# Tuning a nanobody against a NIPSNAP domain-containing protein

The starting design is a nanobody whose three binding loops lie across the helices and strands of its target, a NIPSNAP domain-containing protein.

Target sequence: MITCHLRYVIDPYKLAEFEEYARLWIPIVNRMGGTHHGYFLPSEGANNIAIALFSFPSLAAYEDYRTRMASDPECQAAFELDKHNRSIVSYERSFMRPVLG

Starting nanobody: QVQLQESGGGLVQPGGSLRLSCAASGFNFFAYSMSWVRQAPEKGLEWVSTIQDELDITYYKDSVKGRFTVSRDNAKNTLYLQMNSLKPEDAAQYYCARGNLGGRPGDLSGLDLRGQGTQVTVSS

In silico complex, binder last:
């Protein structure tokens, strides 16, 4: 089991656009072999940092997911949405070993 | 096999422009961040620019911001670097590099350099 951690720096004036983007990805990841643990948007504290977490059985399973994205219309539509809205300023992807319980 | 082949280098005068290309094969180009790094004679490798994977977000070393533009064409599996307003300090062997699935822009660790590079020379 491997957990992908995404840290987004977002435009604080475009939180609604980022939330729209985030809501698309939760069902996509779940149907494509992952388990999405949710997006975490600013509440108190910094107003421009969001986190997403999701898991796959292995890094190889994640790589297969990335390959299938290229031909998935929902994935492509989600990417085009934020290319248009530009809510994401930058992001960092890390892969972590989960410790649960 | 991952293959990366750089081209487009040459000799230009200060203030001139060059466009570098990197042809990629043997991996899912769409899924990876791609970077340009450079090495001047008797110097270490220096990160220049990164274009991230699906959203095409770009990052630049401060000394090249506003002068260099990184781009990619996923249909042609090709990475580009448009270099404008070239300075003598930009002269180097330029390499394209595939990022790993994780990491952060500006980090040379985890970059995969496979090609011979292309030489950029800036002289009057």
């Amino acid at each position: 089991m491997i957990t992908c951690h995404l840290r987004y720096v977002i435009d604080p004036y475009k939180l609604a656009e980022f939330e729209e983007y985030a809501r698309l990805w939760i069902p996509i990841v779940n149907r494509m072999g992952g388990t999405h643990h949710g997006y975490f948007l600013p509440s108190e504290g910094a107003n421009n940092i969001a986190i997403a977490l999701f898991s796959f059985p292995s890094l190889a399973a994640y790589e297969d997911y990335r390959t299938r994205m290229a031909s998935d219309p929902e994935c492509q539509a989600a990417f085009e949405l934020d290319k248009h809205n530009r809510s994401i300023v930058s992001y960092e992807r890390s892969f972590m070993r989960p410790v649960l319980g | 096999q991952v293959q990366l082949q750089e081209s487009g280098g040459g000799l230009v005068q200060p203030g001139g422009s060059l466009r570098l290309s990197c042809a990629a094969s043997g991996f899912n180009f769409f899924a990876y961040s791609m970077s340009w790094v450079r090495q001047a004679p008797e110097k270490g490798l220096e990160w220049v620019s990164t274009i991230q994977d699906e959203l095409d977000i770009t990052y630049y070393k401060d000394s090249v911001k506003g002068r260099f533009t990184v781009s990619r064409d996923n249909a042609k599996n090709t990475l580009y670097l448009q270099m404008n307003s070239l300075k003598p300090e930009d002269a180097a062997q330029y390499y394209c590099a595939r990022g790993n699935l994780g990491g952060r822009p500006g980090d040379l660790s985890g970059l995969d350099l496979r090609g011979q590079g292309t030489q950029v020379t800036v002289s009057s």

The structures and binding changes described here are computational predictions, not laboratory observations. Residues are numbered sequentially along each chain, not by an antibody scheme, and all mutations are in the binder.

CDR2 supplies much of the interface. Its D53 and E54 form salt bridges with target R66 and R93, while its Q52, L55, I57 and Y59 gather around target Y91. CDR1 rests against the helices, and CDR3 reaches target L59, Y62 and F95 through its L101.

## Round 1: Y59F

Y59F is predicted to leave the complex about as stable as before. In CDR2, the ring still lies against target S90, but losing the hydroxyl removes a hydrogen bond to the target's Y91 backbone. That bond appears dispensable. With no clear gain, Y59 stays.

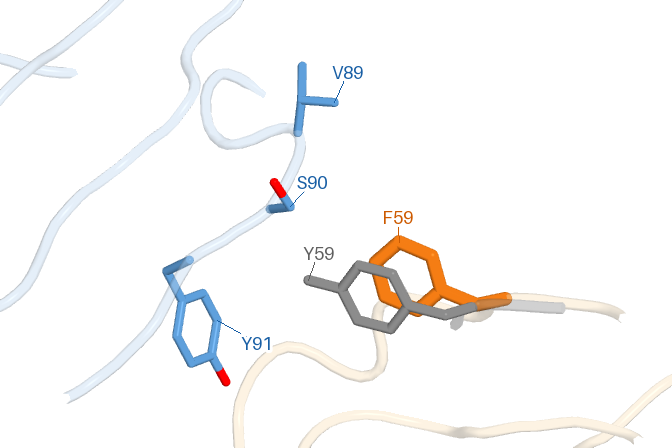
Y59F beside target V89, S90 and Y91, with the old side chain gray, the new one orange and target residues blue. Dashes in these pictures mark polar contacts in a single prediction; the text follows the consensus of the predictions, so the two can differ.

## Round 2: E54M

Were the binder to take on E54M, predicted binding would hardly change. This CDR2 position trades salt bridges with target R66 and R93 for packing against R66 and M69 and a backbone hydrogen bond to K83. The new contacts may offset the lost charge. E54 stays.

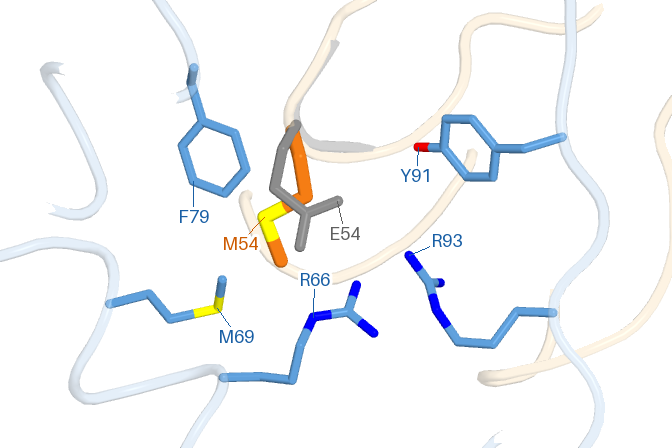
E54M among target R66, M69, F79 and R93.

## Round 3: D56W

For D56W, the model expects binding to fall. The CDR2 aspartate pairs with target K83, whereas tryptophan only leans on that lysine. Opposite charge seems more useful here than bulk, and the mutation is dropped.

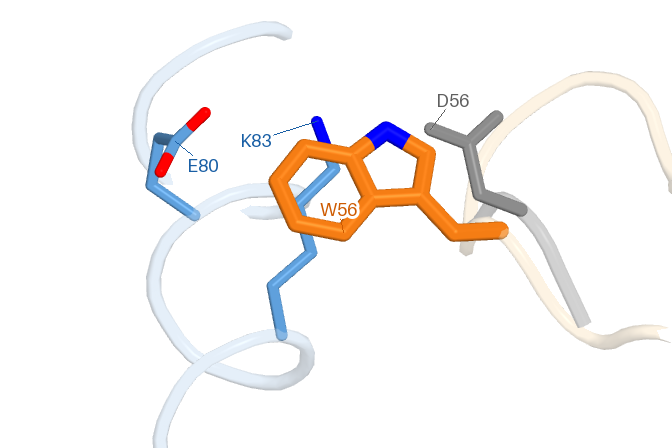
D56W near target E80 and K83.

## Round 4: N100G, L101W, G102Y

Together, N100G, L101W and G102Y are predicted to stabilize the complex. In CDR3, W101 gives up target L59, keeps Y62 and F95, and reaches E63 and R66. Binder Y102 sets a ring against target F95, which glycine only grazed, while position 100 makes no lasting contact. The larger aromatic surface plausibly helps, though no single mutation can be credited. This becomes the best design so far.

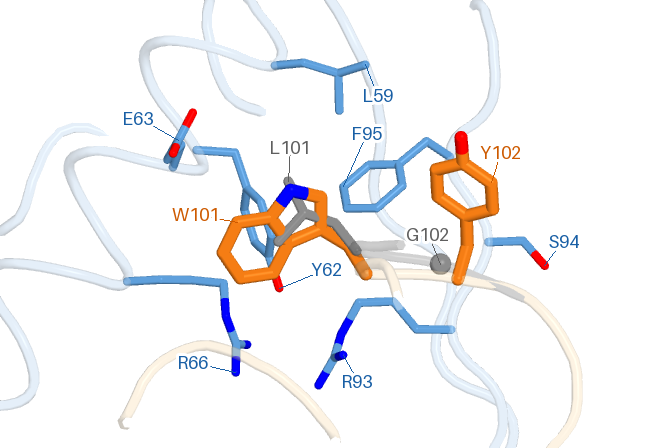
L101W and G102Y with target L59, Y62, E63, R66 and F95.

## Round 5: A31S, R104Y, G106R

Adding A31S, R104Y and G106R would improve binding, the model predicts. In CDR1, S31 keeps the backbone hydrogen bond to target R66. In CDR3, Y104 touches target E92 without the former salt bridge, and R106 has no stable partner in this structure. These contacts do not explain the gain. All three mutations carry forward.

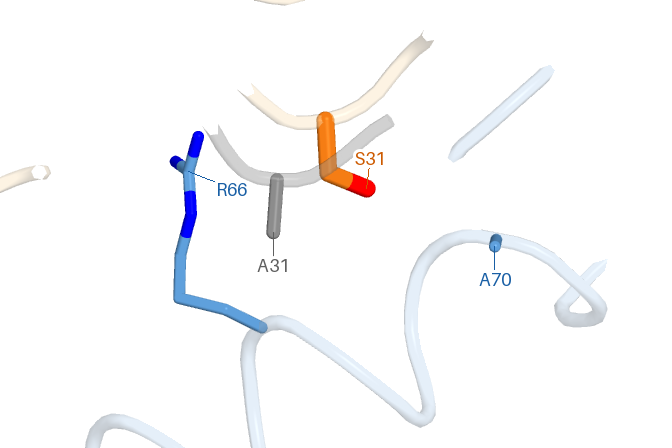
A31S beside target R66 and A70.

## Round 6: Q52I, E54Y, Y59W

For Q52I, E54Y and Y59W, the model expects binding to fall sharply. All three CDR2 positions still touch the target, but 52 and 59 lose their hydrogen bonds to its Y91 backbone, and 54 loses its salt bridge to target R66. Similar losses at 54 and 59 are tolerated singly, so the cause may be Q52I, the bulkier rings or the combination. None is kept.

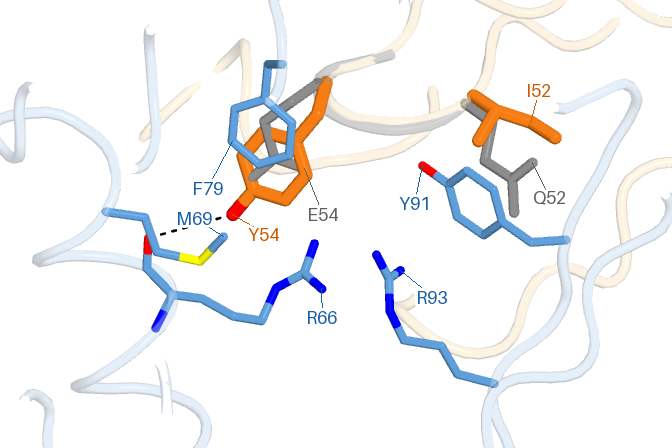
E54Y and Q52I with target R66, M69, F79 and Y91.

## Round 7: G99I

The predicted outcome of G99I is a more stable complex. Neither residue makes sustained contact with the target, but nearby binder Y102 gains packing against target Y62. Replacing flexible glycine with a branched side chain may steady CDR3 in a useful shape. I99 joins the best design so far.

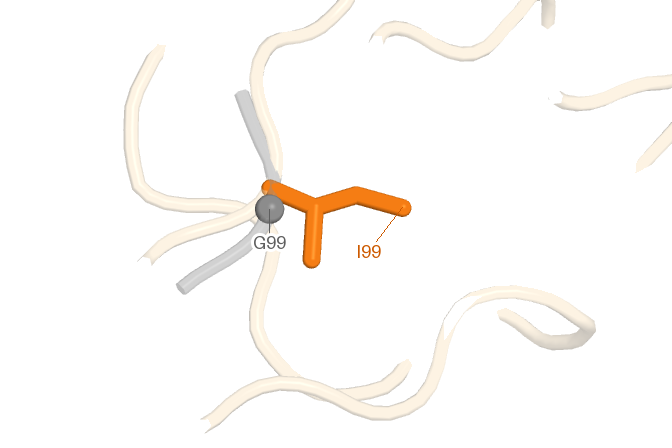
G99I, with no target residue close enough to draw.

## Round 8: L55Q, Y59D, W101H

Were the binder to take on L55Q, Y59D and W101H, the predicted loss of binding would be large. Binder Q55 hydrogen-bonds to target Y21 but abandons leucine's packing against F79 and Y91. Binder D59 disengages, while H101 still meets target E63 and R66. Lost hydrophobic contact in CDR2 is a plausible cause, and the set is discarded.

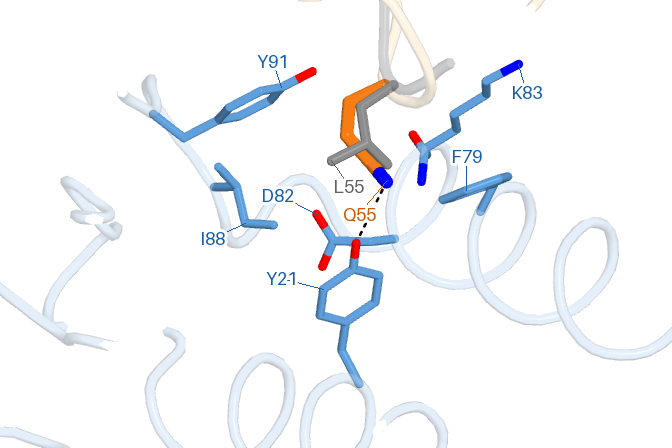
L55Q among target Y21, F79, D82, I88 and Y91.

## Round 9: S31L, L55G, Y102G

For S31L, L55G and Y102G, the model expects far weaker binding. It cannot place this variant reliably, so the new contacts are unknown. The glycines remove side chains that cover two aromatic patches on the target, Y21/F79/Y91 and Y62/F95, which may explain the drop, though S31L could contribute. Nothing carries forward.

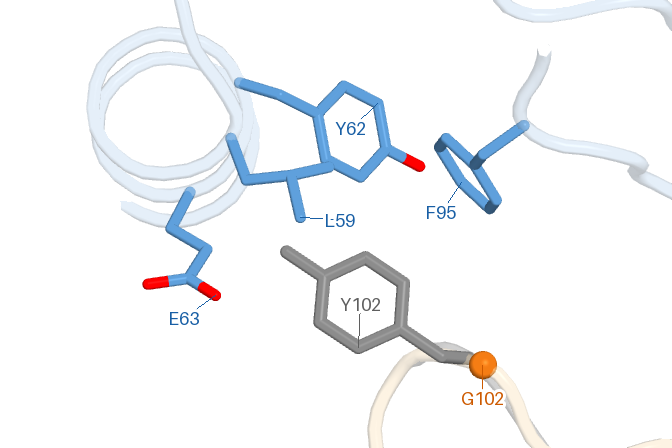
Y102G, laid onto the earlier design's pose, near target L59, Y62, E63 and F95.

## Round 10: S31P, L55I, Y104V

S31P, L55I and Y104V are predicted to destabilize the complex greatly. Binder P31 loses the backbone hydrogen bond to target R66, and V104 no longer holds target E92. Binder I55 keeps target F79 and Y91 but loses Y21 and a backbone hydrogen bond to R86. Losses across all three loops may add up, and the set is dropped.

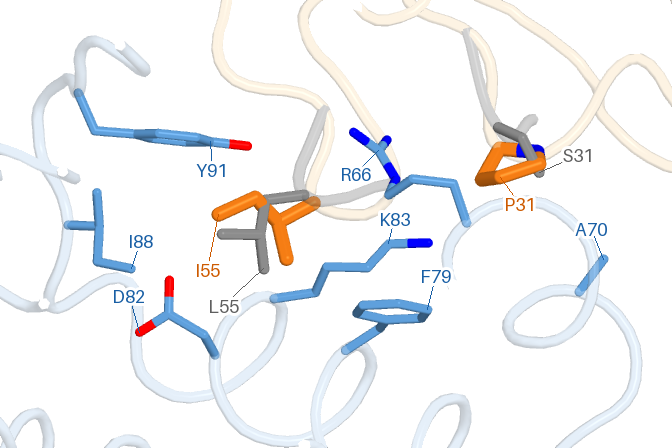
L55I and S31P with target R66, A70, F79 and Y91.

## Round 11: Q52R, L55G, P105Y

With Q52R, L55G and P105Y, predicted binding would be much weaker. No reliable binding arrangement emerges, so explanations are tentative. The binder again loses its L55 side chain, gains a positive charge near target R93, and sheds a proline that may shape CDR3 without gripping the target. The best design so far stands.

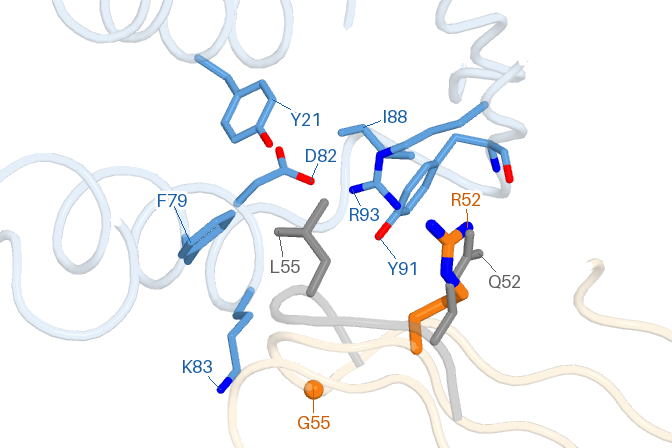
L55G and Q52R, laid onto the earlier design's pose, near target Y21, F79, Y91 and R93.

## Round 12: Q52R, W101F, Y102G

For Q52R, W101F and Y102G, the model expects a steep fall in binding. Binder R52 keeps the hydrogen bond to target Y91 but sits near the like-charged R93. Binder F101 remains well packed, whereas G102 forfeits tyrosine's packing and its hydrogen bond to target E63. Repulsion and the missing ring are both plausible causes. None is kept.

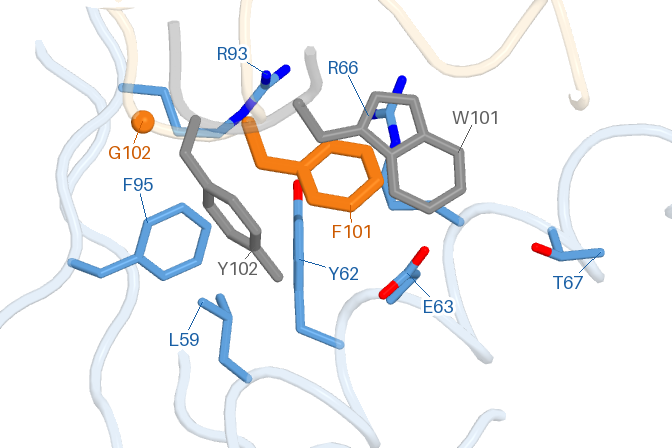
W101F and Y102G with target L59, Y62, E63, R66 and F95.

## Round 13: F30L, Q52F, Y102V

The computed outcome of F30L, Q52F and Y102V is a far less stable complex. Binder L30 only brushes target Q76, and F52 cannot make glutamine's hydrogen bond to the target's Y91 backbone. Binder V102 retains target F95 but loses L59, Y62 and E63. Hydrophobicity alone seems a poor substitute for reach and hydrogen bonding, and the set is discarded.

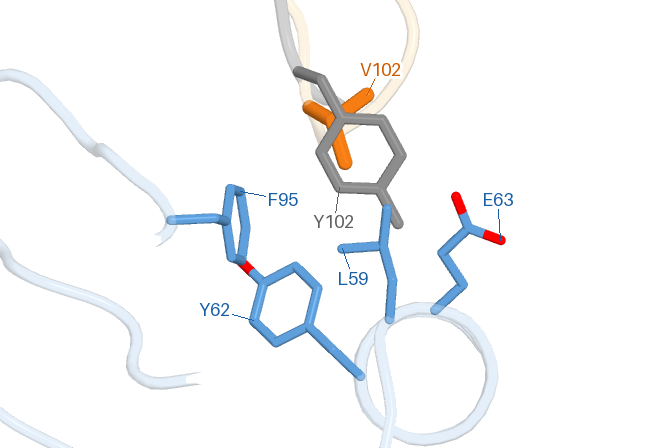
Y102V beside target L59, Y62, E63 and F95.

## Round 14: D53Q, L55D, I57V

Were the binder to adopt D53Q, L55D and I57V, a large loss of binding would be expected. In CDR2, neutral Q53 loses the salt bridges to target R66 and R93, and D55 brings negative charge close to target D82. The shorter V57 keeps target Y91 but releases I88, V89 and S90. Both charge pairing and packing appear to suffer, and nothing carries forward.

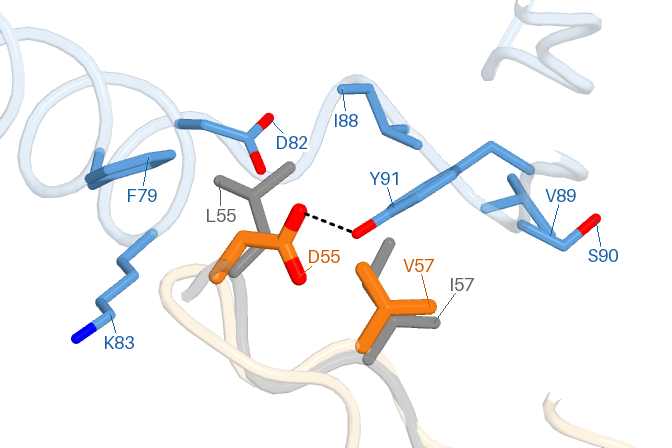
L55D and I57V with target F79, D82, I88, V89, S90 and Y91.

## Round 15: W101S

For W101S, the model expects binding to fall. The CDR3 tryptophan lies against target E63 and R66, while serine scarcely reaches the surface. This lone mutation suggests that a broad side chain matters here, even against charged residues, whose carbon stems offer packing surface. W101 stays.

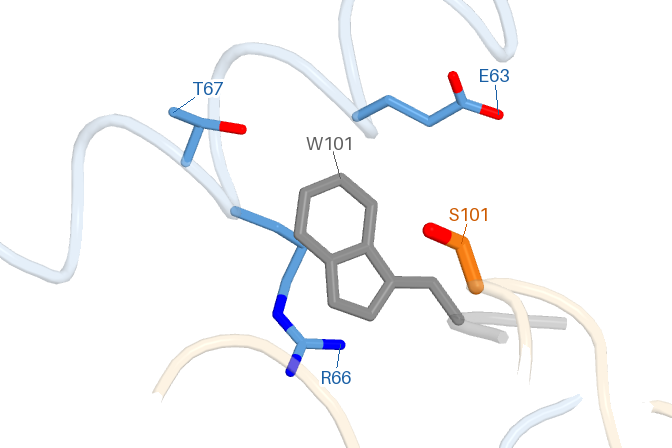
W101S near target E63, R66 and T67.

## Round 16: F30I

F30I is predicted to leave the complex's stability essentially unchanged. The CDR1 phenylalanine rests on target A70 and Q76, which isoleucine only skims, so this contact probably contributes little. F30 stays.

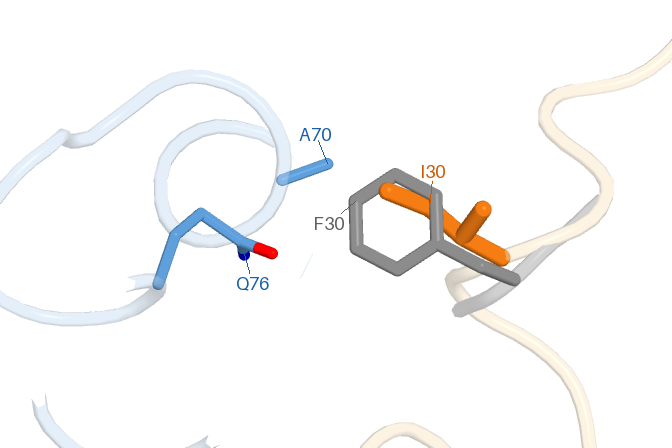
F30I beside target A70 and Q76.

## Round 17: E54Y, I57W, W101Y

Taking on E54Y, I57W and W101Y would greatly weaken predicted binding. Binder Y54 loses the salt bridge to target R66, W57 loses target I88 and Y91, and D56 no longer pairs with target K83. Binder Y101 preserves tryptophan's contacts, so a disturbed CDR2 is the likelier cause. The set is dropped.

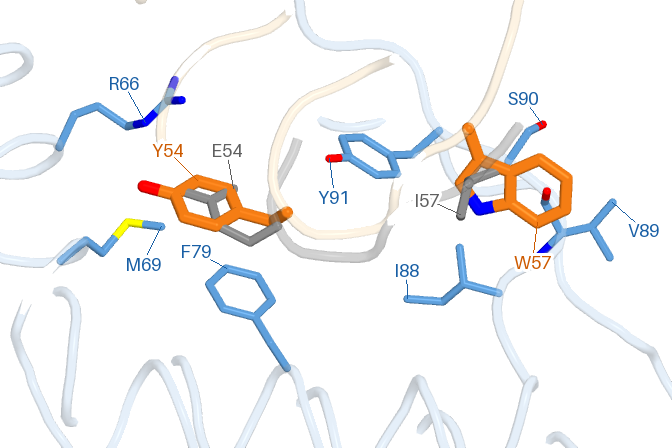
E54Y and I57W with target R66, M69, F79, I88 and Y91.

## The final design

The best design overall comes from round 7 and carries A31S, G99I, N100G, L101W, G102Y, R104Y and G106R. It is predicted to bind far better than the starting nanobody. In its confidently modelled interface, binder R106 forms a salt bridge with target E92, as R104 does at the start.

Final sequence: QVQLQESGGGLVQPGGSLRLSCAASGFNFFSYSMSWVRQAPEKGLEWVSTIQDELDITYYKDSVKGRFTVSRDNAKNTLYLQMNSLKPEDAAQYYCARIGWYGYPRDLSGLDLRGQGTQVTVSS

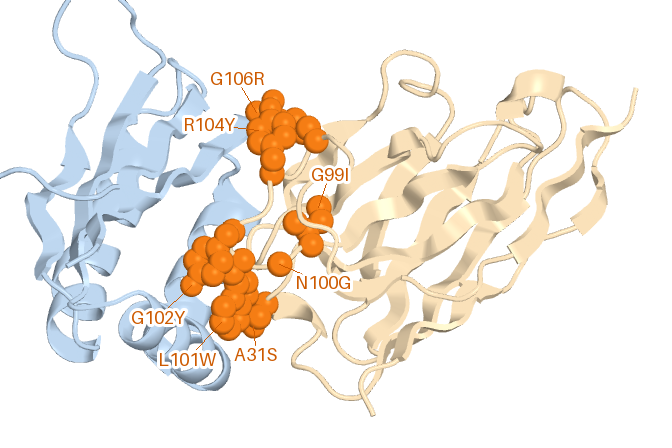
The final complex, with the target pale blue, the binder pale orange and side chains that differ from the start as orange spheres.

## What this target wants from a binder

The predictions favor a CDR2 that matches the target's charges and fits around its Y91. That means aspartates at binder 53 and 56, facing target R66/R93 and K83, a neutral hydrogen-bonding side chain at 52, and aliphatic L55 and I57. In CDR3, they favor large aromatics at 101 and 102, covering target Y62, E63, R66 and F95, with isoleucine at 99 apparently helping indirectly. Of these positions, only 56, 99 and 101 are tested alone, so the others are less certain.

There is some latitude at binder 30, 54 and 59, where F30I, E54M and Y59F are each about neutral. The predictions argue against small side chains at 101 or 102, glycine or polar residues at 55, positive charge near target R93, and trading CDR2's salt bridges and hydrogen bonds for bulkier rings.